# Nanobody substitutions against a bacterial receiver domain protein

The target is the bacterial cyclic-phosphate processing Receiver domain-containing protein.

Target sequence: MKLWLDDVRDPRSVKIQEDFGADGDELWVKTAASAIHYLRQGIVESISLDHDLGPPSAGTGLDVARFIEEQAFYGTIPKLVWAVHSTNPVGRKAMTQAMTKADEFWNASPTE

Starting nanobody (the binder, numbered sequentially): EVQLVESGGGLVQAGGSLRLSCVASGIGASINIAAWYRQPPGNERDWVATILYETISYADSVKGRFTVSRDNAKNTLYLQMNSLEPEDTATYYCWDFFFEIWGQGTLVTVSS

Predicted starting complex, target first:
Amino acid sequence: MKLWLDDVRDPRSVKIQEDFGADGDELWVKTAASAIHYLRQGIVESISLDHDLGPPSAGTGLDVARFIEEQAFYGTIPKLVWAVHSTNPVGRKAMTQAMTKADEFWNASPTE
Amino acid sequence: EVQLVESGGGLVQAGGSLRLSCVASGIGASINIAAWYRQPPGNERDWVATILYETISYADSVKGRFTVSRDNAKNTLYLQMNSLEPEDTATYYCWDFFFEIWGQGTLVTVSS
């Protein structure tokens, strides 16, 4: 399963594919809660993250990145491919740091 | 199996305060990203508050009166309810986003 986390930018739009790197076959999710719903099942192969999701009740992409980082630490979800398509420079940096940390946890399985 | 148990409900006069607790128990139990909901008598379950890694948000009807918090060492989520009104009468539920489970609920009755 491929996730596209964004509150307004449709991954099926050719312009969004060109400008933000959507593939067009992602499942579009609009809230942190919706992304976590799929991620917790261990079936997500890739995710592309926006930071700003509209109202505070939607959470942020950083909430999702922190969730993934924590699950990677405990080994409760498998390694996935990730991208950040947010234009928010502070959010982009914070999410990239969290996802880089997730990669470190997945790659540091010392018994493997 | 993880279970959520709410407590702290009861009868209180309008203008009073209550603190609700939601305790996560069982193997692997934690409470980190969670929400409070309430169900007034004869009505649907309404969102009250959400706590994520980076965001905390409240329904407009409770902003400034209710505060959500958590104690990770105790696997406990709290809802501090101040300036209670009769319209706050409901069964209060916690929801955990990772385990996707509800608690059993705790009844809050606010008398005029």
């Amino acid at each position: 399963m491929k996730l596209w986390l964004d509150d307004v930018r449709d991954p099926r739009s050719v312009k969004i594919q060109e400008d933000f790197g959507a593939d067009g076959d992602e499942l579009w999710v609009k809230t942190a809660a919706s992304a976590i719903h799929y991620l917790r099942q261990g079936i997500v192969e890739s995710i592309s993250l926006d930071h700003d999701l509209g109202p505070p009740s939607a959470g942020t992409g950083l909430d999702v990145a922190r969730f993934i980082e924590e699950q990677a630490f405990y080994g409760t979800i498998p390694k996935l491919v990730w991208a950040v398509h947010s234009t928010n420079p502070v959010g982009r940096k914070a999410m990239t740091q969290a996802m880089t940390k997730a990669d470190e946890f997945w790659n540091a399985s010392p018994t493997e | 199996e993880v279970q959520l148990v709410e407590s702290g409900g009861g009868l209180v006069q309008a203008g009073g305060s209550l603190r609700l607790s939601c305790v996560a128990s069982g193997i692997g139990a934690s409470i980190n990203i969670a929400a409070w909901y309430r169900q007034p008598p004869g009505n649907e379950r309404d969102w009250v508050a959400t706590i994520l890694y980076e965001t905390i948000s409240y329904a407009d009807s409770v902003k400034g009166r209710f505060t959500v918090s958590r104690d990770n060492a105790k696997n406990t989520l709290y809802l501090q309810m101040n300036s209670l009104e009769p319209e706050d009468t409901a069964t209060y539920y916690c929801w955990d986003f990772f385990f996707e489970i509800w608690g059993q609920g705790t009844l809050v009755t606010v008398s005029s």

All structures and effects on binding described here are computed predictions, not measurements.

Variant 1. A29F/S57G alters binder Ala29 in CDR1, which has no steady target contact, and binder Ser57 in CDR2, which rests against target Pro56. Per the model, the pair probably lowers affinity greatly, so the starting sequence remains the working design. No reliable binding pose emerges. Added bulk in CDR1 or a more flexible CDR2 could be responsible, but the two cannot be separated.

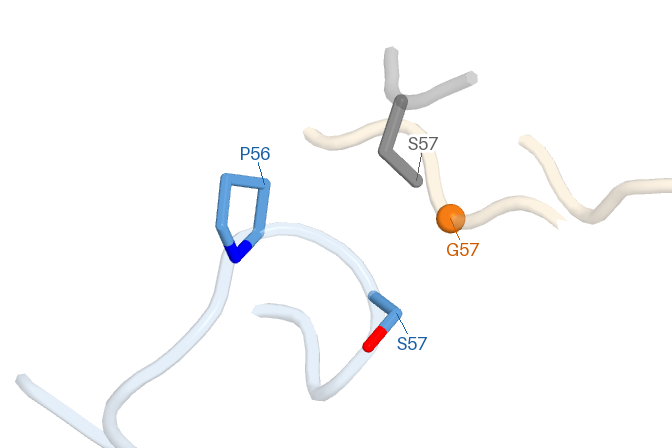
S57G beside target Pro56 and Ser57, with the old side chain in gray, the new in orange and target residues in blue. Only one of the repeated predictions is pictured each time, with dashes for its possible hydrogen bonds; the discussion ignores those that don't recur across predictions.

Variant 2. N32L/I33P changes two CDR1 neighbors: Asn32 hydrogen-bonds to target Glu70, and Ile33 lies against target Ile36 and Phe67. The predicted effect on affinity is beneficial, and both substitutions enter the working design. Leu32 only grazes Glu70, while Pro33 keeps the Phe67 contact. Binder Glu54 trades its salt bridge with target Arg66 for hydrogen bonds to target His51 and Thr60, also packing against the latter. Proline may hold the loop in a useful shape, though this pair alone cannot assign the credit.

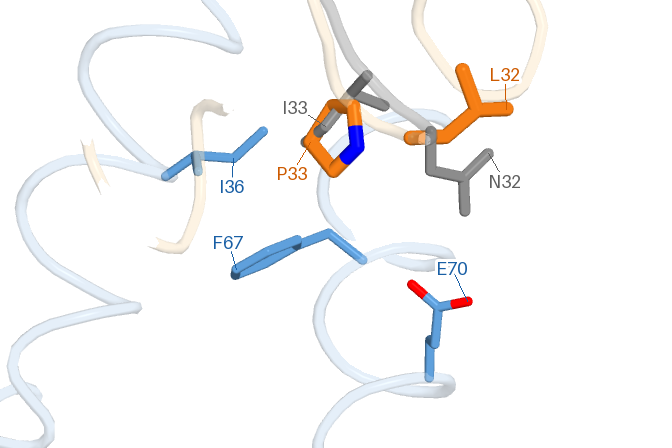
N32L/I33P with target Ile36, Phe67 and Glu70.

Variant 3. S57L enlarges binder Ser57, which now touches both Pro56 and Ser57 of the target. The mutant is classified as strongly affinity-reducing in the prediction and is dropped. The binder cannot be placed with confidence, perhaps because a branched, nonpolar side chain does not fit where the small serine sits.

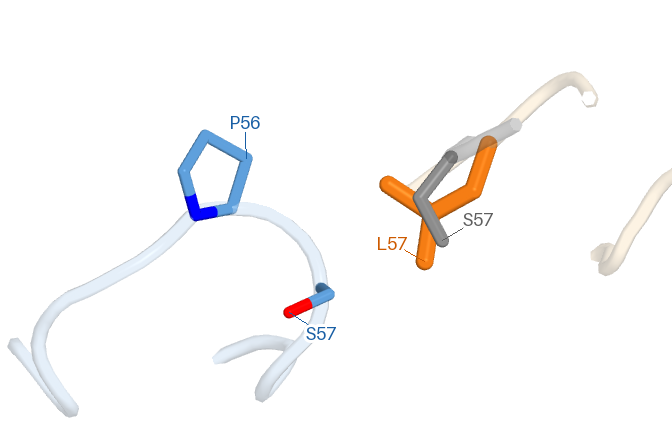
S57L with target Pro56 and Ser57.

Variant 4. S30R replaces CDR1 Ser30, which only brushes target Glu70. This mutant looks like an improvement in predicted affinity and becomes the working design. Arg30 forms a salt bridge with Glu70, hydrogen-bonds to target Gln71 and lies against target Tyr74. Binder Glu54 also returns to target Arg66, leaving His51 and Thr60. Arginine's length and positive charge likely let it engage a stretch of helix that serine hardly reaches.

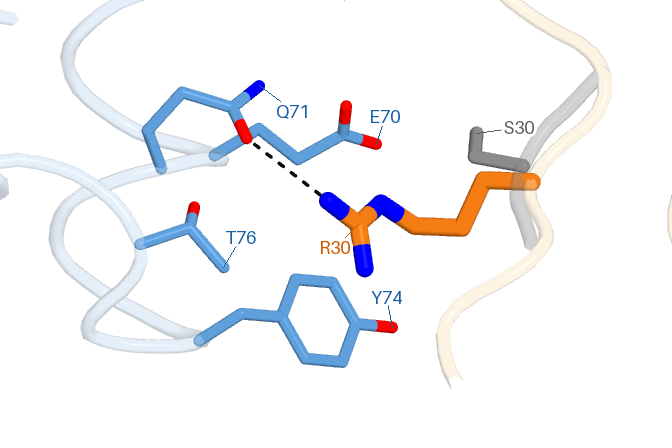
S30R with target Glu70, Gln71, Tyr74 and Thr76.

Variant 5. F98D replaces CDR3 Phe98, which nestles among target Arg40, Phe67, Gln71 and Thr76 and makes a backbone hydrogen bond with Arg40. The computed annotation for F98D is strongly affinity-reducing, and Phe98 stays. No dependable pose is found. Although aspartate could in principle pair with Arg40, it probably cannot make up for the ring's broad packing surface.

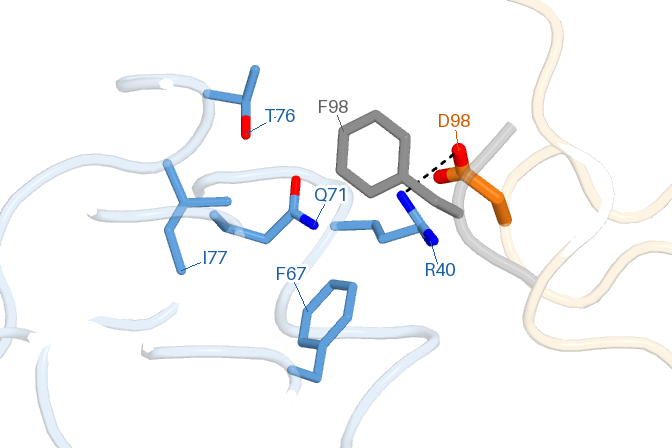
F98D with target Arg40, Phe67, Gln71, Thr76 and Ile77.

Variant 6. R30S/P33L changes binder Arg30, which engages target Glu70, Gln71 and Tyr74, and binder Pro33, which touches target Phe67. Per the model, the pair probably weakens binding sharply, and it is not kept. The binder's placement becomes uncertain. Losing arginine likely costs something, but earlier designs hold a pose with Ser30, which suggests that Leu33 adds to the damage.

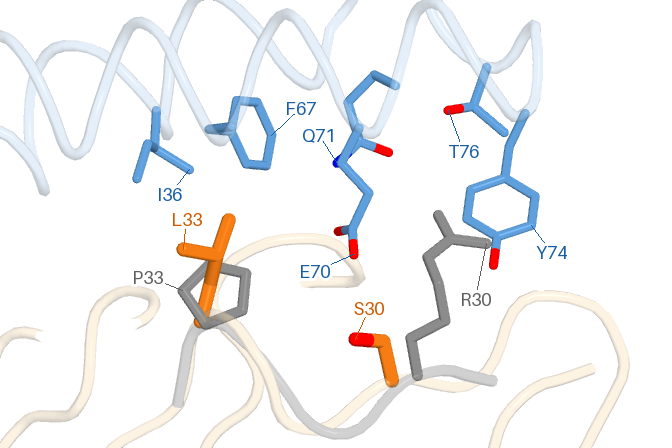
R30S/P33L laid onto the earlier design's pose, with target Ile36, Phe67, Glu70, Gln71 and Tyr74.

Variant 7. E100R reverses the charge of CDR3 Glu100, which hydrogen-bonds to target His37 and lies along target Arg40 in a salt bridge. The expected effect on affinity is highly detrimental, so Glu100 is retained. Arg100 still touches Arg40, but both polar interactions are gone, and the two nearby positive charges presumably repel.

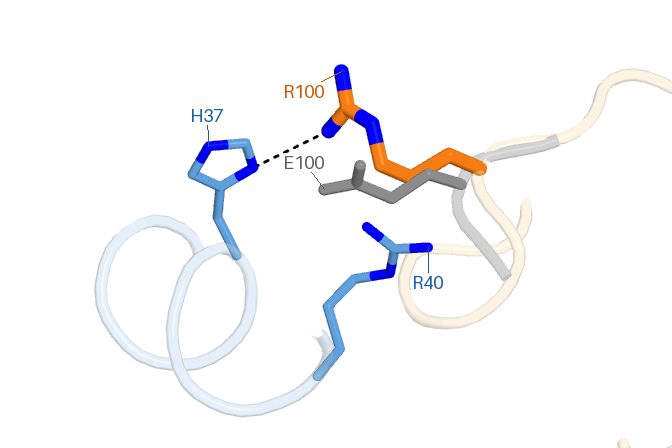
E100R with target His37 and Arg40.

Variant 8. E54W/E100Q replaces two binder acids. CDR2 Glu54 meets the target through packing at Leu62, a backbone hydrogen bond with Asp63 and a salt bridge with Arg66, while Glu100 engages target His37 and Arg40. The mutant looks like a large step backward in predicted affinity and is set aside. It yields no trustworthy pose. Losing both salt bridges is a plausible cause, and tryptophan's bulk may contribute.

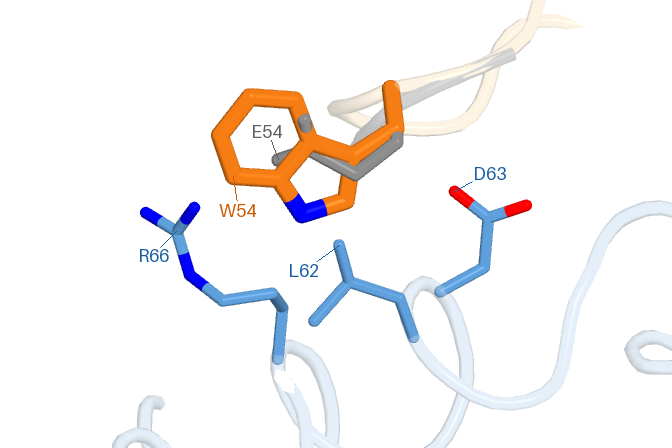
E54W laid onto the earlier design's pose, with target Leu62, Asp63 and Arg66.

Variant 9. F98Y adds a hydroxyl to binder Phe98, which sits against target Arg40, Phe67, Gln71 and Thr76. Its predicted classification is affinity-reducing, though less severely than F98D, and the working design is unchanged. Tyr98 keeps the backbone hydrogen bond and most of the packing but loses Thr76. The site seems to suit an aromatic ring while accommodating a polar tip poorly.

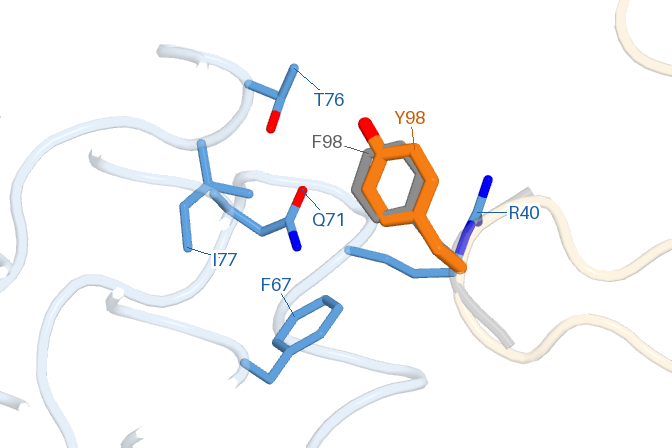
F98Y with target Arg40, Phe67, Gln71, Thr76 and Ile77.

Variant 10. P33T/S57G alters binder Pro33, against target Phe67, and binder Ser57, against target Pro56 and Ser57. The modelled annotation is strongly affinity-reducing, and neither substitution is kept. Thr33 touches target Ile36 instead of Phe67, and Gly57 scarcely reaches Pro56. Binder Arg30 loses its salt bridge with target Glu70, and binder Thr55 and Phe98 lose packing against target Asp63 and Thr76, respectively. Both substitutions allow more backbone freedom, which may explain losses across all three loops.

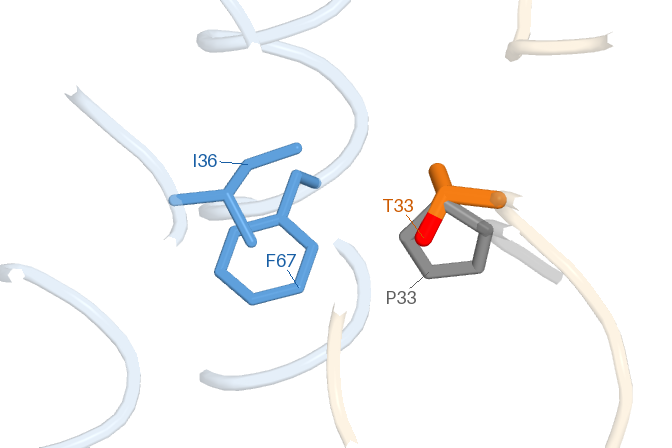
P33T with target Ile36 and Phe67.

Variant 11. L52R replaces CDR2 Leu52, which leans on target Asp63. Per the model, it probably causes a large drop in affinity, so leucine stays. No convincing complex forms. Arginine might seem a natural partner for Asp63, but that residue already hydrogen-bonds with binder Tyr53, Glu54 and Thr55, and a longer side chain may disturb this network.

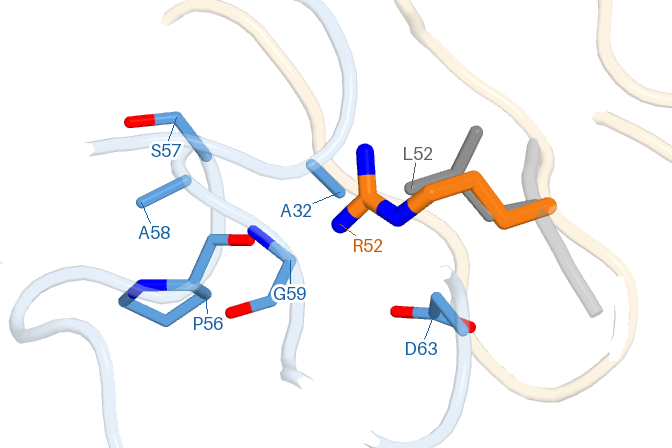
L52R laid onto the earlier design's pose, with target Ala32, Pro56, Ser57, Ala58, Gly59 and Asp63.

Variant 12. E100D shortens binder Glu100, the partner of target His37 and Arg40, while preserving its charge. The predicted effect on affinity is severely detrimental, and the substitution is discarded. The model gives no clear pose. Negative charge alone appears insufficient, and glutamate's extra methylene may be needed to reach both partners.

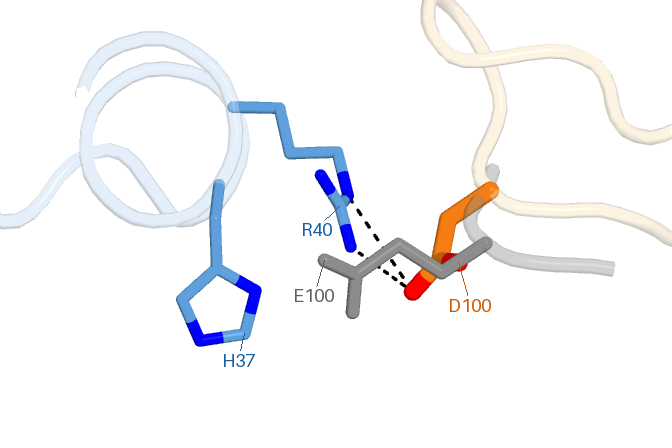
E100D with target His37 and Arg40.

Variant 13. E54K/F99Y changes binder Glu54, which contacts target Leu62, Asp63 and Arg66, and CDR3 Phe99, which only skims target Arg40. The prediction classes this mutant as strongly affinity-reducing, and it is not carried forward. Its contacts cannot be read reliably. Lysine would put a positive charge near Arg66, a plausible penalty, although an effect of Tyr99 cannot be excluded.

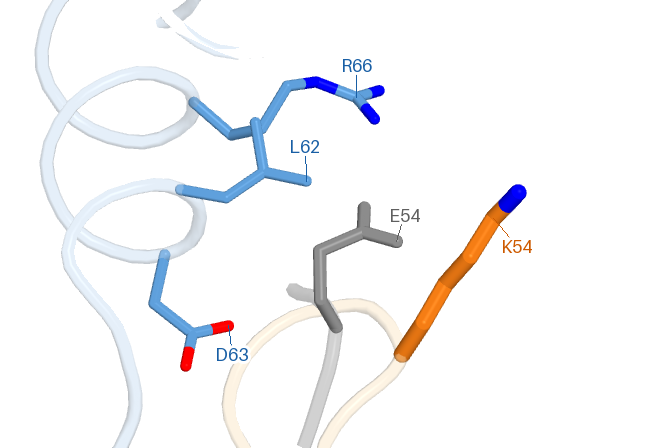
E54K laid onto the earlier design's pose, with target Leu62, Asp63 and Arg66.

Variant 14. E100L puts a nonpolar side chain where binder Glu100 bonds with target His37 and Arg40. In the model, the mutant looks like a major step backward, and Glu100 remains. Leu100 rests against Arg40 without the salt bridge or the His37 hydrogen bond, and binder Phe97 loses contact with target Ala33. Packing alone apparently cannot replace glutamate's polar interactions.

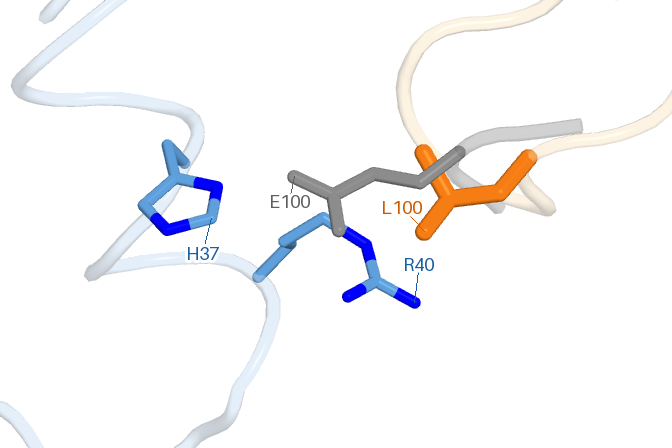
E100L with target His37 and Arg40.

Variant 15. L52F/Y53Q alters adjacent CDR2 residues. Leu52 touches target Asp63, while Tyr53 lies across target Asp63, Arg66, Phe67 and Glu70, with a backbone hydrogen bond to Asp63 and another hydrogen bond to Glu70. The computed annotation is strongly affinity-reducing, so the working design stands. No well-defined pose results. Glutamine lacks tyrosine's flat packing surface and phenylalanine may crowd the loop, so either could be responsible.

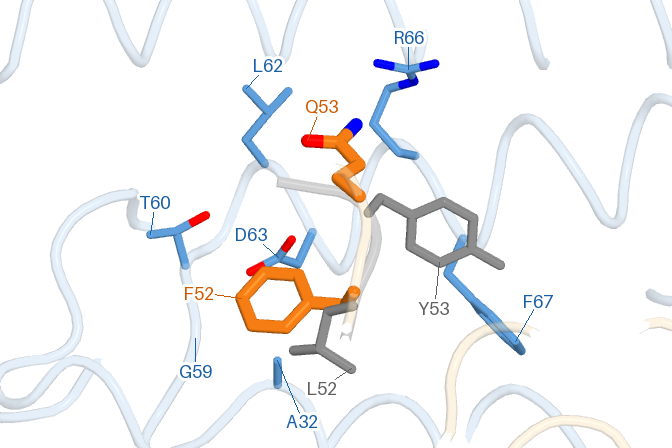
L52F/Y53Q laid onto the earlier design's pose, with target residues including Leu62, Asp63, Arg66 and Phe67.

Variant 16. P33I restores the starting residue in place of binder Pro33, which contacts target Phe67. Per the model, the reversion probably lowers affinity greatly, and proline is kept. The binder has no secure placement, even though isoleucine touches target Ile36 and Phe67 in the starting design, so contacts alone do not explain the result. With binder Arg30 and Leu32 present, proline itself matters, possibly by constraining the CDR1 backbone.

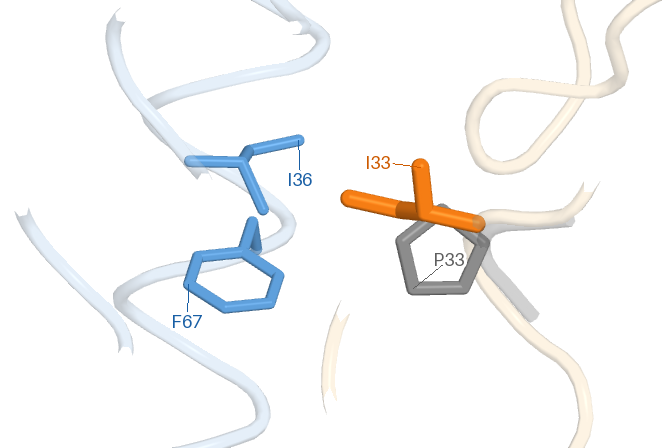
P33I laid onto the earlier design's pose, with target Ile36 and Phe67.

Variant 17. F97D replaces CDR3 Phe97, which sits against target Ala33. The expected effect on affinity is strongly detrimental, and Phe97 stays. The model cannot settle on a complex. A short, charged side chain is probably a poor match for this nonpolar contact, and the ring may also support the shape of CDR3.

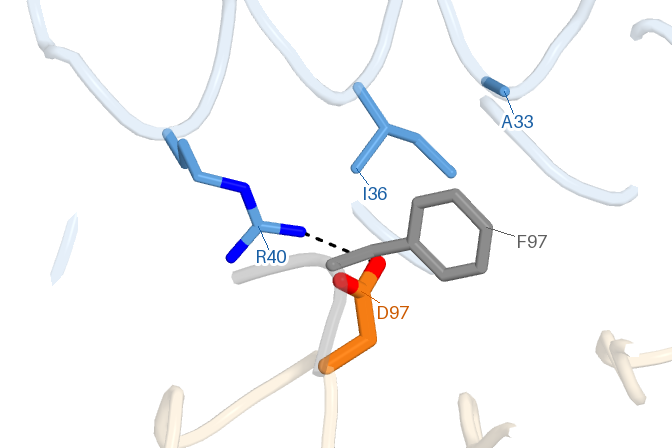
F97D with target Ala33, Ile36 and Arg40.

Variant 18. R30D reverses the charge of binder Arg30, the partner of target Glu70, Gln71 and Tyr74. Its predicted classification is strongly affinity-reducing, and it is not adopted. Asp30 loses those interactions and sits near the like charge of Glu70, which probably repels it. Binder Phe98 parts from target Thr76, and binder Glu54 again swaps target Arg66 for His51 and Thr60. That swap also accompanies the gain in variant 2, so it says little by itself.

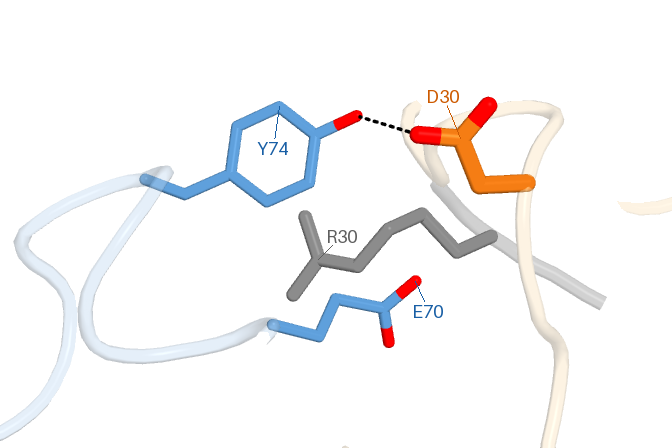
R30D with target Glu70 and Tyr74, showing the old binder laid onto the new pose.

The best design overall is variant 4, which carries S30R/N32L/I33P. It is predicted to bind far better than the starting nanobody, and its interface is modelled with confidence.

Final sequence: EVQLVESGGGLVQAGGSLRLSCVASGIGARILPAAWYRQPPGNERDWVATILYETISYADSVKGRFTVSRDNAKNTLYLQMNSLEPEDTATYYCWDFFFEIWGQGTLVTVSS

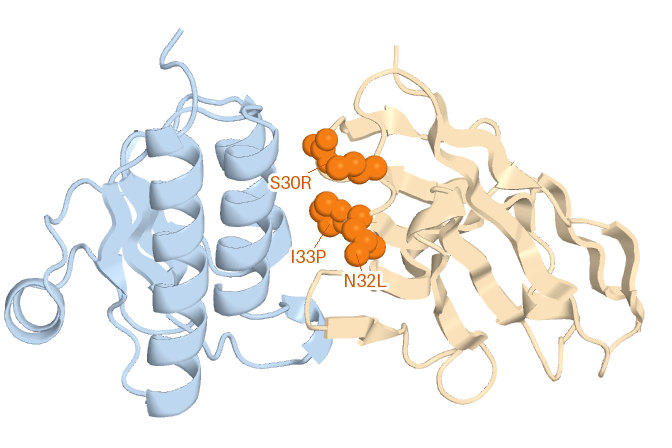
The whole final complex, with the target in pale blue, the binder in pale orange and side chains that differ from the start as orange spheres.

The predictions favor a binder that covers the target surface around Phe67 with aromatic rings and matches the surrounding charges. In CDR1, they favor a long, positive side chain at position 30, where arginine reaches target Glu70, Gln71 and Tyr74, together with proline at position 33. Binder Leu32 is carried along, but its own contribution is not isolated.

In CDR2, the favored Leu52, Tyr53, Glu54 and Thr55 gather around target Asp63, with the tyrosine lying along the helix and the glutamate pairing with target Arg66. Evidence for Tyr53 and Glu54 comes from contacts and paired substitutions, and for Thr55 from contacts alone. Binder position 57 does best with a small serine. In CDR3, the predictions favor phenylalanine at positions 97 and 98, and a glutamate at 100 with both the charge and the reach for target His37 and Arg40.

The predictions disfavor like charges beside target Glu70 or Arg40 and aspartate in place of binder Phe97 or Phe98. Elsewhere in the binder they count against replacing Pro33, arginine at 52 and leucine at 57. Even conservative substitutions carry a predicted cost at these closely fitted sites, a clear one for F98Y and a large one for E100D.